User: The target is a MazF family transcriptional regulator from Ignavibacteriota: MGAFTSGIVVLIPFPFSDLSQSKVRPALILAETKQNEYVLCQITSKAYSDSQAIEITNEDFQNGGLKKVSYVRTSKLFTGSGELFLSQAGELSNIKFNLIIDQIIQMFSSEKRKS
The starting binder is an antibody Fv: VH: QVQLQESGPGLVQPSQSLSITCTVSGFSLEQELDHWVRQSPGKGLEWLGVIVDDDWDVYNAAFISRLSISKDNSKSQVFFKMNSLQTNDTAIYFCVRSYYLLLSPTYWGQGTLVTVSA VL: DVLMTQTPLSLPVSLGDQASISCRSSQTLNRSFLFLLLEWYLQKPGQSPKLLIYKLSNRASGVPDRFSGSGSGTDFTLKISRVEAADLGVYYCFQTVGIPLTFGGGTKLEIK

The predicted pose of the binder on its target:
């Protein structure tokens, strides 16, 4: 079966707006947590206020792509069902994806308790 | 009932740019998505791209370097621009609108023939 | 890219015959969600394509019940139980599972 794997960028309706007025946004799949459920990162067209955002360009895709220079918001994690995915827009290169994962890991590692 | 009407140049010379305006009328929901599709004898129906919202457009990789799609909701218009046309870009170009937040081409314009001739 | 292959390329029929059109995808279209992203369109001579079937088997508004879609995995079928003159034209399958969205090559339904 065609499953979504980590590193894939999907188009997803965001339920954060009015239930009758969802907006379609790209998002990066980071991991599958259980059958057809995923952890994702928000992708935005702007990153001016987020020093942790990672820029992606069309050259960072090994398949497909987004035309506009975009930003993976590594602090904007969420979970979603694959039932909500409208389509696969592309897949990031292993190098770029690993960079993103490393930054997320570092973010959590810095919060580890010392006691 | 949604209706779409393409307006384009008809004839274009090689290496020039193509611009097509799609005017949308009738009942419209804000979540509808606008696509461009072309049809040629050699390649059949080809999906070119979709504008997802004001900030994003997603394109067929074969066209990503020379295609842009935009829209102006206040005028109910969708715009298509493609650069560096060649003779094999001769086709009927359709604007298409998806029904609700689906990617399915539900409402089609009647199409505008664009001929690229040296 | 997901390649959609249609057979036959041309399907001559007599009016009243049953017609069957095949579409095969290069990748599985079934997912672990509530709908399959496979559709069928009819383009009559001189007209734009028109949606017939969406989500594998659901008829679009105004489409007669003699049209039916079915299939799973990589193999999909459109059936017309009794062909009428209004059914003549080119039929296309279409997938929205992955970008680029892709059409099949078409099957021309025509009178013998």
């Amino acid at each position: 079966m065609g499953a979504f794997t980590s590193g894939i960028v999907v188009l997803i309706p965001f339920p954060f707006s009015d239930l009758s007025q969802s907006k379609v946004r790209p998002a990066l799949i980071l991991a599958e947590t259980k059958q057809n459920e995923y952890v994702l990162c928000q992708i935005t067209s702007k990153a001016y206020s987020d020093s942790q955002a990672i820029e992606i360009t069309n050259e960072d895709f090994q398949n497909g792509g987004l035309k506009k220079v975009s930003y993976v918001r590594t602090s904007k994690l969420f979970t979603g069902s694959g039932e909500l995915f409208l389509s696969q827009a592309g897949e990031l290169s292993n190098i770029k994806f690993n960079l993103i994962i490393d930054q997320i890991i570092q973010m959590f590692s810095s919060e580890k308790r010392k006691s | 009932q949604v209706q779409l009407q393409e307006s384009g140049p008809g004839l274009v010379q090689p290496s020039q740019s193509l611009s097509i305006t799609c005017t949308v009328s009738g009942f419209s929901l804000e979540q509808e998505l606008d696509h461009w599709v072309r049809q040629s004898p050699g390649k059949g129906l080809e999906w070119l791209g979709v504008i997802v919202d004001d900030d994003w457009d997603v394109y067929n990789a074969a066209f990503i370097s020379r295609l842009s799609i935009s829209k102006d909701n206040s005028k109910s218009q969708v715009f298509f621009k493609m650069n560096s046309l060649q003779t094999n870009d001769t086709a009927i170009y359709f604007c298409v609108r998806s029904y609700y937040l689906l990617l399915s081409p539900t409402y089609w314009g009647q199409g505008t023939l664009v001929t690229v001739s040296a | 890219d997901v390649l959609m292959t249609q057979t036959p390329l041309s399907l001559p029929v007599s009016l009243g015959d049953q017609a069957s059109i095949s579409c095969r995808s290069s990748q599985t279209l079934n997912r672990s969600f509530l709908f399959l992203l496979l559709e069928w369109y009819l383009q009559k001579p001189g007209q734009s394509p028109k949606l017939l079937i969406y989500k594998l088997s659901n008829r679009a508004s105004g489409v007669p019940d003699r049209f039916s879609g079915s299939g799973s995995g990589t193999d999909f079928t459109l059936k017309i139980s009794r062909v009428e003159a209004a059914d003549l034209g080119v039929y296309y399958c279409f997938q929205t599972v992955g970008i680029p969205l892709t059409f099949g090559g078409g099957t021309k339904l025509e009178i013998k």
Where is the site?

Reply: It spans target strands, including S22 to P26 and L86 to A89, and loops around F4, Q35 and K67. Binder residues carry HC or LC for heavy or light chain, numbered sequentially along each, and unprefixed residues are the target's. All structures and binding effects here are computed, not measured. Each trial is compared with the parent, the best design so far.

User: What does HC W56→Y do in CDR-H2?

Reply: The starting design cannot be placed reliably, so the tryptophan's contacts are unknown. Predicted affinity holds about level, and the parent stays. The tyrosine lies against P26, T44 and S45, hydrogen bonding to S70 and the T44 and S45 backbone. This patch seems able to accommodate a polar aromatic ring.

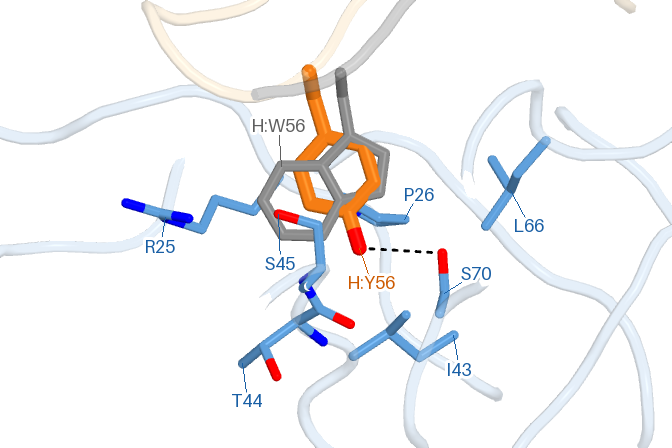
HC W56→Y near target P26, T44, S45 and S70, with the old side chain gray, the new one orange and target residues blue. Dashes in these pictures mark polar contacts in a single prediction; some don't hold up in repeat predictions, and the text doesn't count them.

User: And LC N30→F in CDR-L1?

Reply: The asparagine's contacts are likewise unknown. The calculation shows no real preference, so the change is dropped. The phenylalanine finds no lasting partner, which may be why its extra nonpolar surface adds nothing.

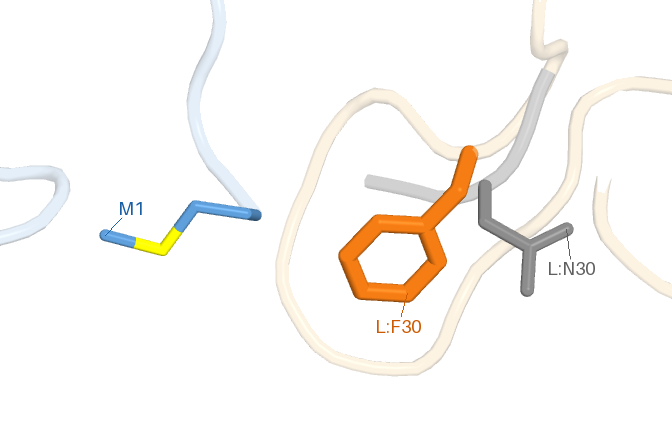
LC N30→F with target M1.

User: What about HC D57→T, HC L103→N and LC F33→Y together?

Reply: These sit in CDR-H2, CDR-H3 and CDR-L1, with no established contacts. The combination is predicted to impair binding and is discarded. The pose remains uncertain, and no single change can be blamed.

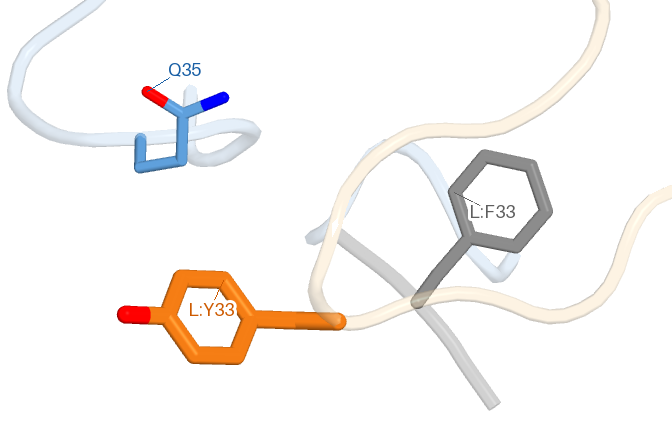
LC F33→Y near target Q35, with the old binder overlaid on the new pose.

User: How does LC T96→V fare in CDR-L3?

Reply: The threonine has no known partner in this unsettled pose. The change is disfavored by the calculation and left behind. Valine replaces a hydroxyl with a methyl, but there is still no dependable structure to show why that matters.

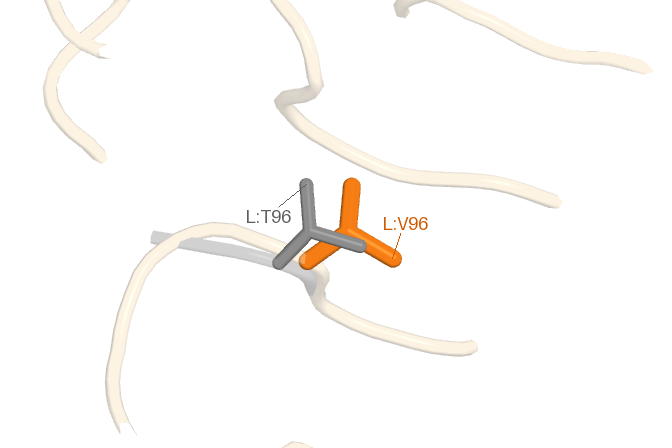
LC T96→V, with the old binder overlaid on the new pose and no target residue close enough to draw.

User: What happens with HC L102→T in CDR-H3?

Reply: The leucine's contacts are also undefined. The modelled interaction gets much stronger, and this design becomes the parent. Yet the threonine makes no persistent target contact. A smaller, more polar side chain may help the loop settle, but the contacts do not explain the gain.

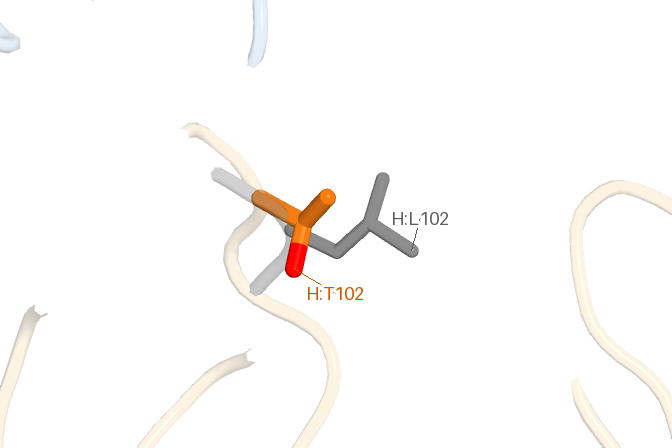
HC L102→T, with no target residue close enough to draw.

User: And LC L34→V in CDR-L1?

Reply: The leucine rests against F4. Predicted binding is essentially unchanged, so leucine stays. The shorter valine loses touch with the target, and HC D57 leaves K67, suggesting that neither contact is crucial.

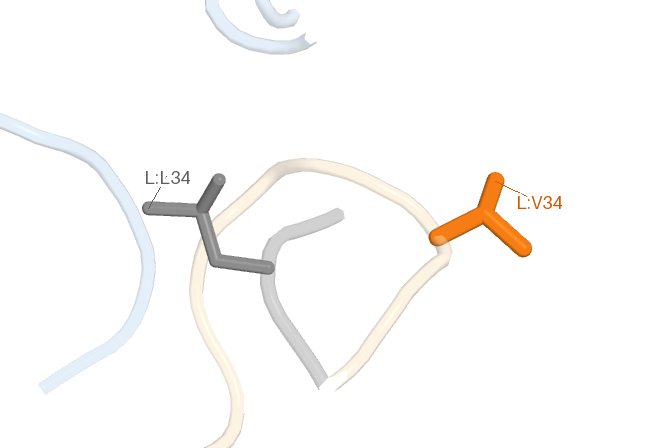
LC L34→V, with the old binder overlaid on the new pose and no target residue close enough to draw.

User: What does HC D53→Q do?

Reply: This CDR-H2 aspartate lies against K23 and forms salt bridges with K23 and R25. The trial comes out about even and is not carried forward. Neutral glutamine still touches K23 but loses the bridges, while contacts elsewhere with S45, K67 and Q88 lapse. The bridges may only just repay the cost of stripping water from their charges.

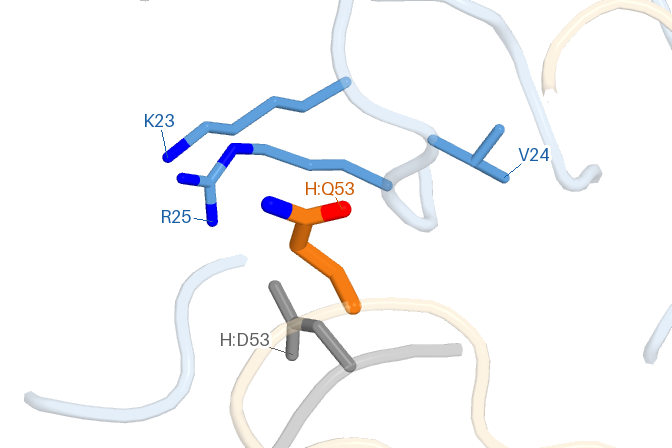
HC D53→Q beside target K23, V24 and R25.

User: How about LC L37→Y?

Reply: This CDR-L1 leucine only grazes F85 and L86. Predicted affinity increases, and the tyrosine joins the parent. It packs against F4 and hydrogen bonds to the F85 backbone, so the likely benefit is a longer reach that combines aromatic packing with a polar anchor. HC L103 also meets L11, and the LC G98 backbone bonds to S87.

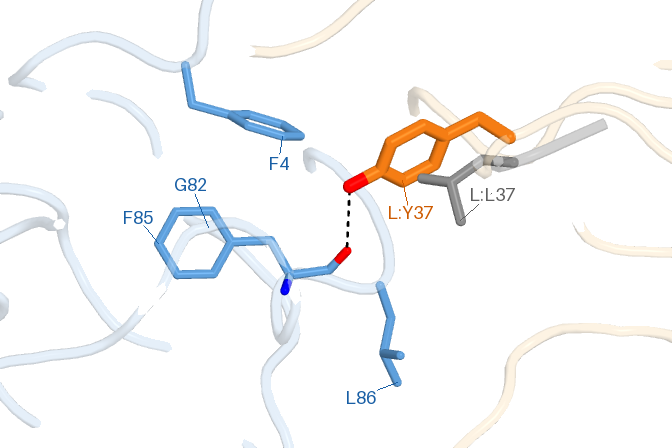
LC L37→Y among target F4, G82, F85 and L86.

User: What about combining HC W56→F, LC R31→H and LC G98→I?

Reply: HC W56 nestles among R25, P26, I43, T44, S45 and L66 and hydrogen bonds to S70. LC R31 in CDR-L1 touches A3 and F4, and LC G98 in CDR-L3 has its backbone bond to S87. The modelled interaction is about as strong as before, and none is kept.

The phenylalanine retains most of the packing but loses L66 and, lacking a donor, the S70 bond. The histidine has no stable contact, and the isoleucine just brushes S87 and Q88. New contacts, including LC F33 against Y38 and F85, may offset these losses.

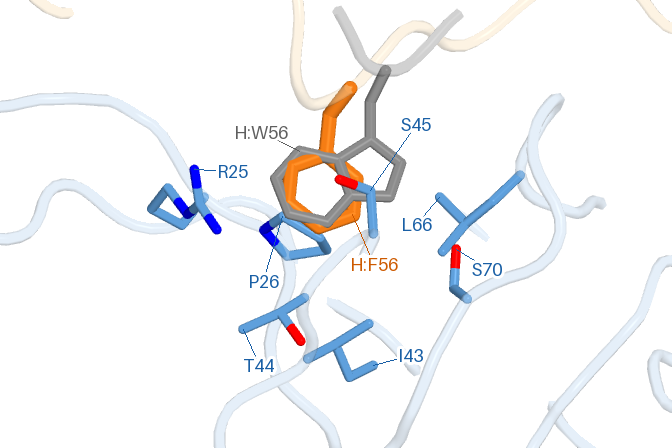
HC W56→F amid target R25, P26, I43, T44, S45, L66 and S70.

User: And HC D54→E in CDR-H2?

Reply: The aspartate makes only glancing contact with K23 and K68. The calculation is indifferent, so the parent stands. Glutamate holds no steady contact, and HC I64 and LC S32 lose theirs with K67 and N36. Lengthening the acid apparently does not secure a salt bridge.

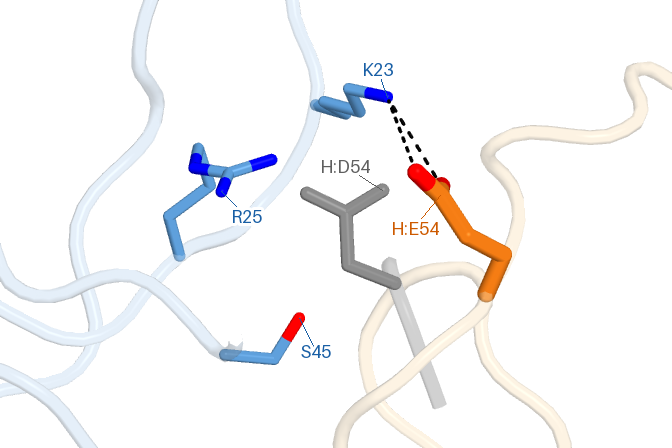
HC D54→E near target K23, R25 and S45.

User: How do HC E30→T, LC V97→M and LC G98→I fare together?

Reply: HC E30 in CDR-H1 has no regular partner. In CDR-L3, LC V97 pairs backbone to backbone with Q88, and the LC G98 backbone bonds to S87. The set is predicted to improve binding, and all three enter the parent.

The threonine remains out of contact. The methionine keeps the Q88 pairing, adds a backbone bond to S87 and reaches A3 and F4, while the isoleucine packs against Q88. Nearby, LC I99 meets S87, LC R31 takes over N36 from LC S32, and LC S32 bonds to Q35. Added nonpolar packing around the paired backbones is a plausible cause, but no change is isolated, and the isoleucine also appeared in the earlier neutral combination.

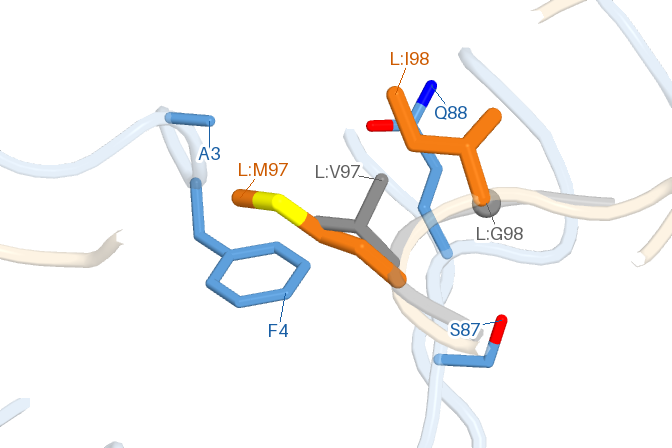
LC V97→M and LC G98→I beside target A3, F4, S87 and Q88.

User: What does HC D54→E do in this parent?

Reply: Here the aspartate has no consistent target contact. Predicted affinity again barely moves, and aspartate stays. Glutamate finds no partner either, and LC M97 slips off A3. Acid length seems unimportant at this position.

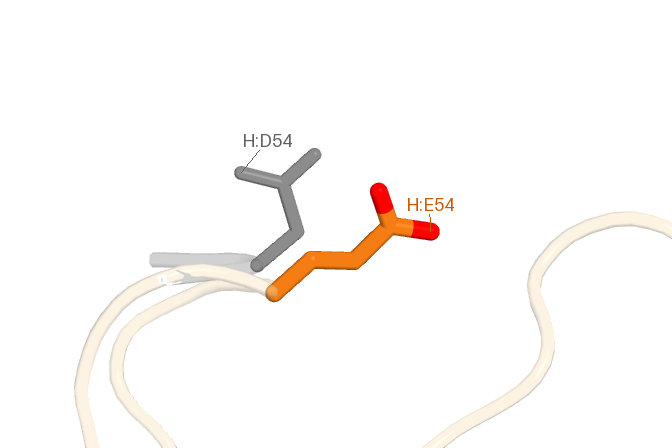
HC D54→E, with no target residue close enough to draw.

User: What about LC R31→H, LC A60→F and LC T96→D?

Reply: LC R31 now packs against F4 and G82 and hydrogen bonds to N36 and the G82 backbone. LC A60 in CDR-L2 has no steady contact, and LC T96 bonds to S87 through its backbone. The modelled interaction gets weaker, so the set is dropped.

The histidine keeps F4, G82 and N36 and adds Y38, but loses the G82 backbone bond. The phenylalanine finds no partner, and the aspartate preserves the S87 bond. Across the interface, HC D53 loses K23 and HC Y100 loses its bond to the S22 backbone. Those losses may contribute, though the responsible change cannot be singled out.

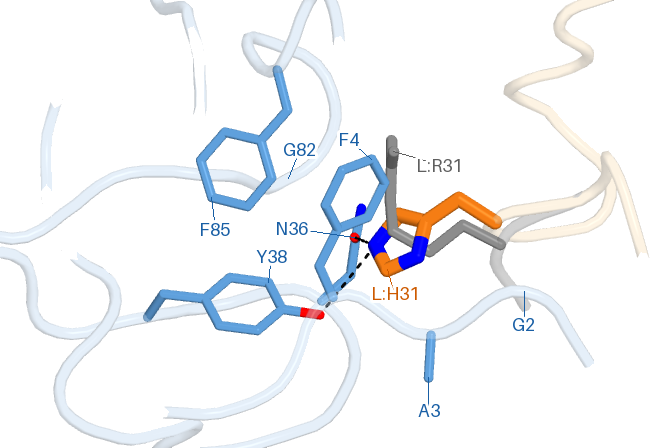
LC R31→H near target F4, N36, Y38 and G82.

User: And HC V52→L in CDR-H2?

Reply: The valine sits against L11 and V24. There is no appreciable effect on predicted binding, and valine is retained. Leucine touches only L11. HC D54 gains a salt bridge to R25, while HC D53 loses its bridge to K23 and HC D55 leaves S45, so the loop seems to trade contacts evenly.

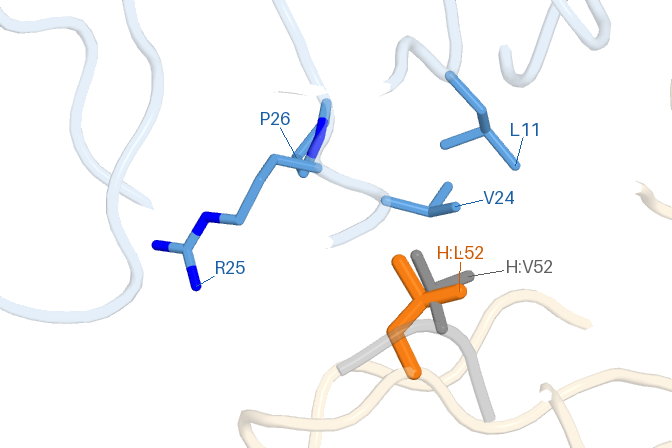
HC V52→L beside target L11, V24, R25 and P26.

User: What does HC Q31→V do in CDR-H1?

Reply: The glutamine packs against F16 and K23 and hydrogen bonds to Q21. The calculation rates the two designs about equally, leaving the parent in place. Valine keeps the packing without the bond, and HC V52 loses L11. The Q21 bond therefore looks dispensable.

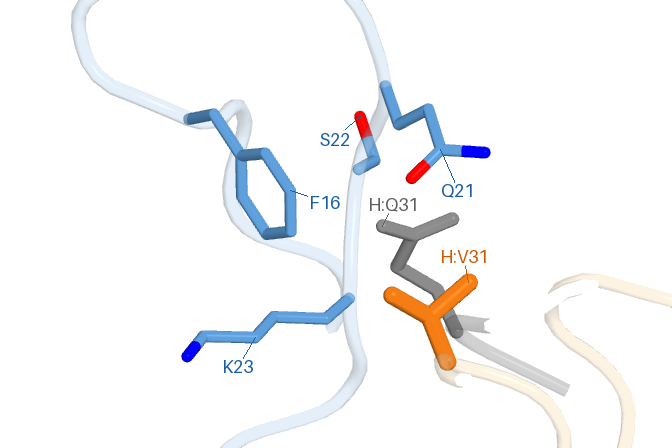
HC Q31→V near target F16, Q21, S22 and K23.

User: Which design is best overall?

Reply: It carries HC E30→T, HC L102→T, LC L37→Y, LC V97→M and LC G98→I. Its predicted binding is far stronger than the start's, with a confidently modelled interface. Its sequence is: VH: QVQLQESGPGLVQPSQSLSITCTVSGFSLTQELDHWVRQSPGKGLEWLGVIVDDDWDVYNAAFISRLSISKDNSKSQVFFKMNSLQTNDTAIYFCVRSYYLTLSPTYWGQGTLVTVSA VL: DVLMTQTPLSLPVSLGDQASISCRSSQTLNRSFLFLYLEWYLQKPGQSPKLLIYKLSNRASGVPDRFSGSGSGTDFTLKISRVEAADLGVYYCFQTMIIPLTFGGGTKLEIK

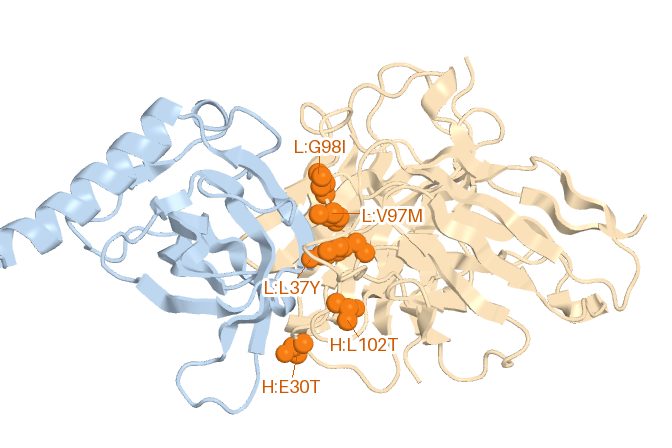
The final complex, with the target pale blue, the binder pale orange and side chains that differ from the start as orange spheres.

User: What does this target want from a binder?

Reply: The predictions favor tyrosine at LC 37, reaching F4 and the F85 backbone. They also favor a CDR-L3 whose backbone pairs with Q88 at LC 97 and LC 99, with nonpolar side chains at LC 97 to 99 covering A3, F4 and S87 to A89. Threonine at HC 102 is strongly preferred to leucine, apparently for an indirect reason.

The modelled heavy chain interface uses an aromatic at HC 56 against P26 and I43 to S45, and aliphatic residues at HC 33, 52, 101 and 103 against L11, P13, V24 and L86. HC D53 faces K23 and R25, though its charge appears optional.

The calculation argues against valine at LC 96, as tested in the starting design, and against the two disfavored combinations, whose members cannot be blamed individually. It gives no reward for added bulk that finds no partner, as at LC 30 and HC 54.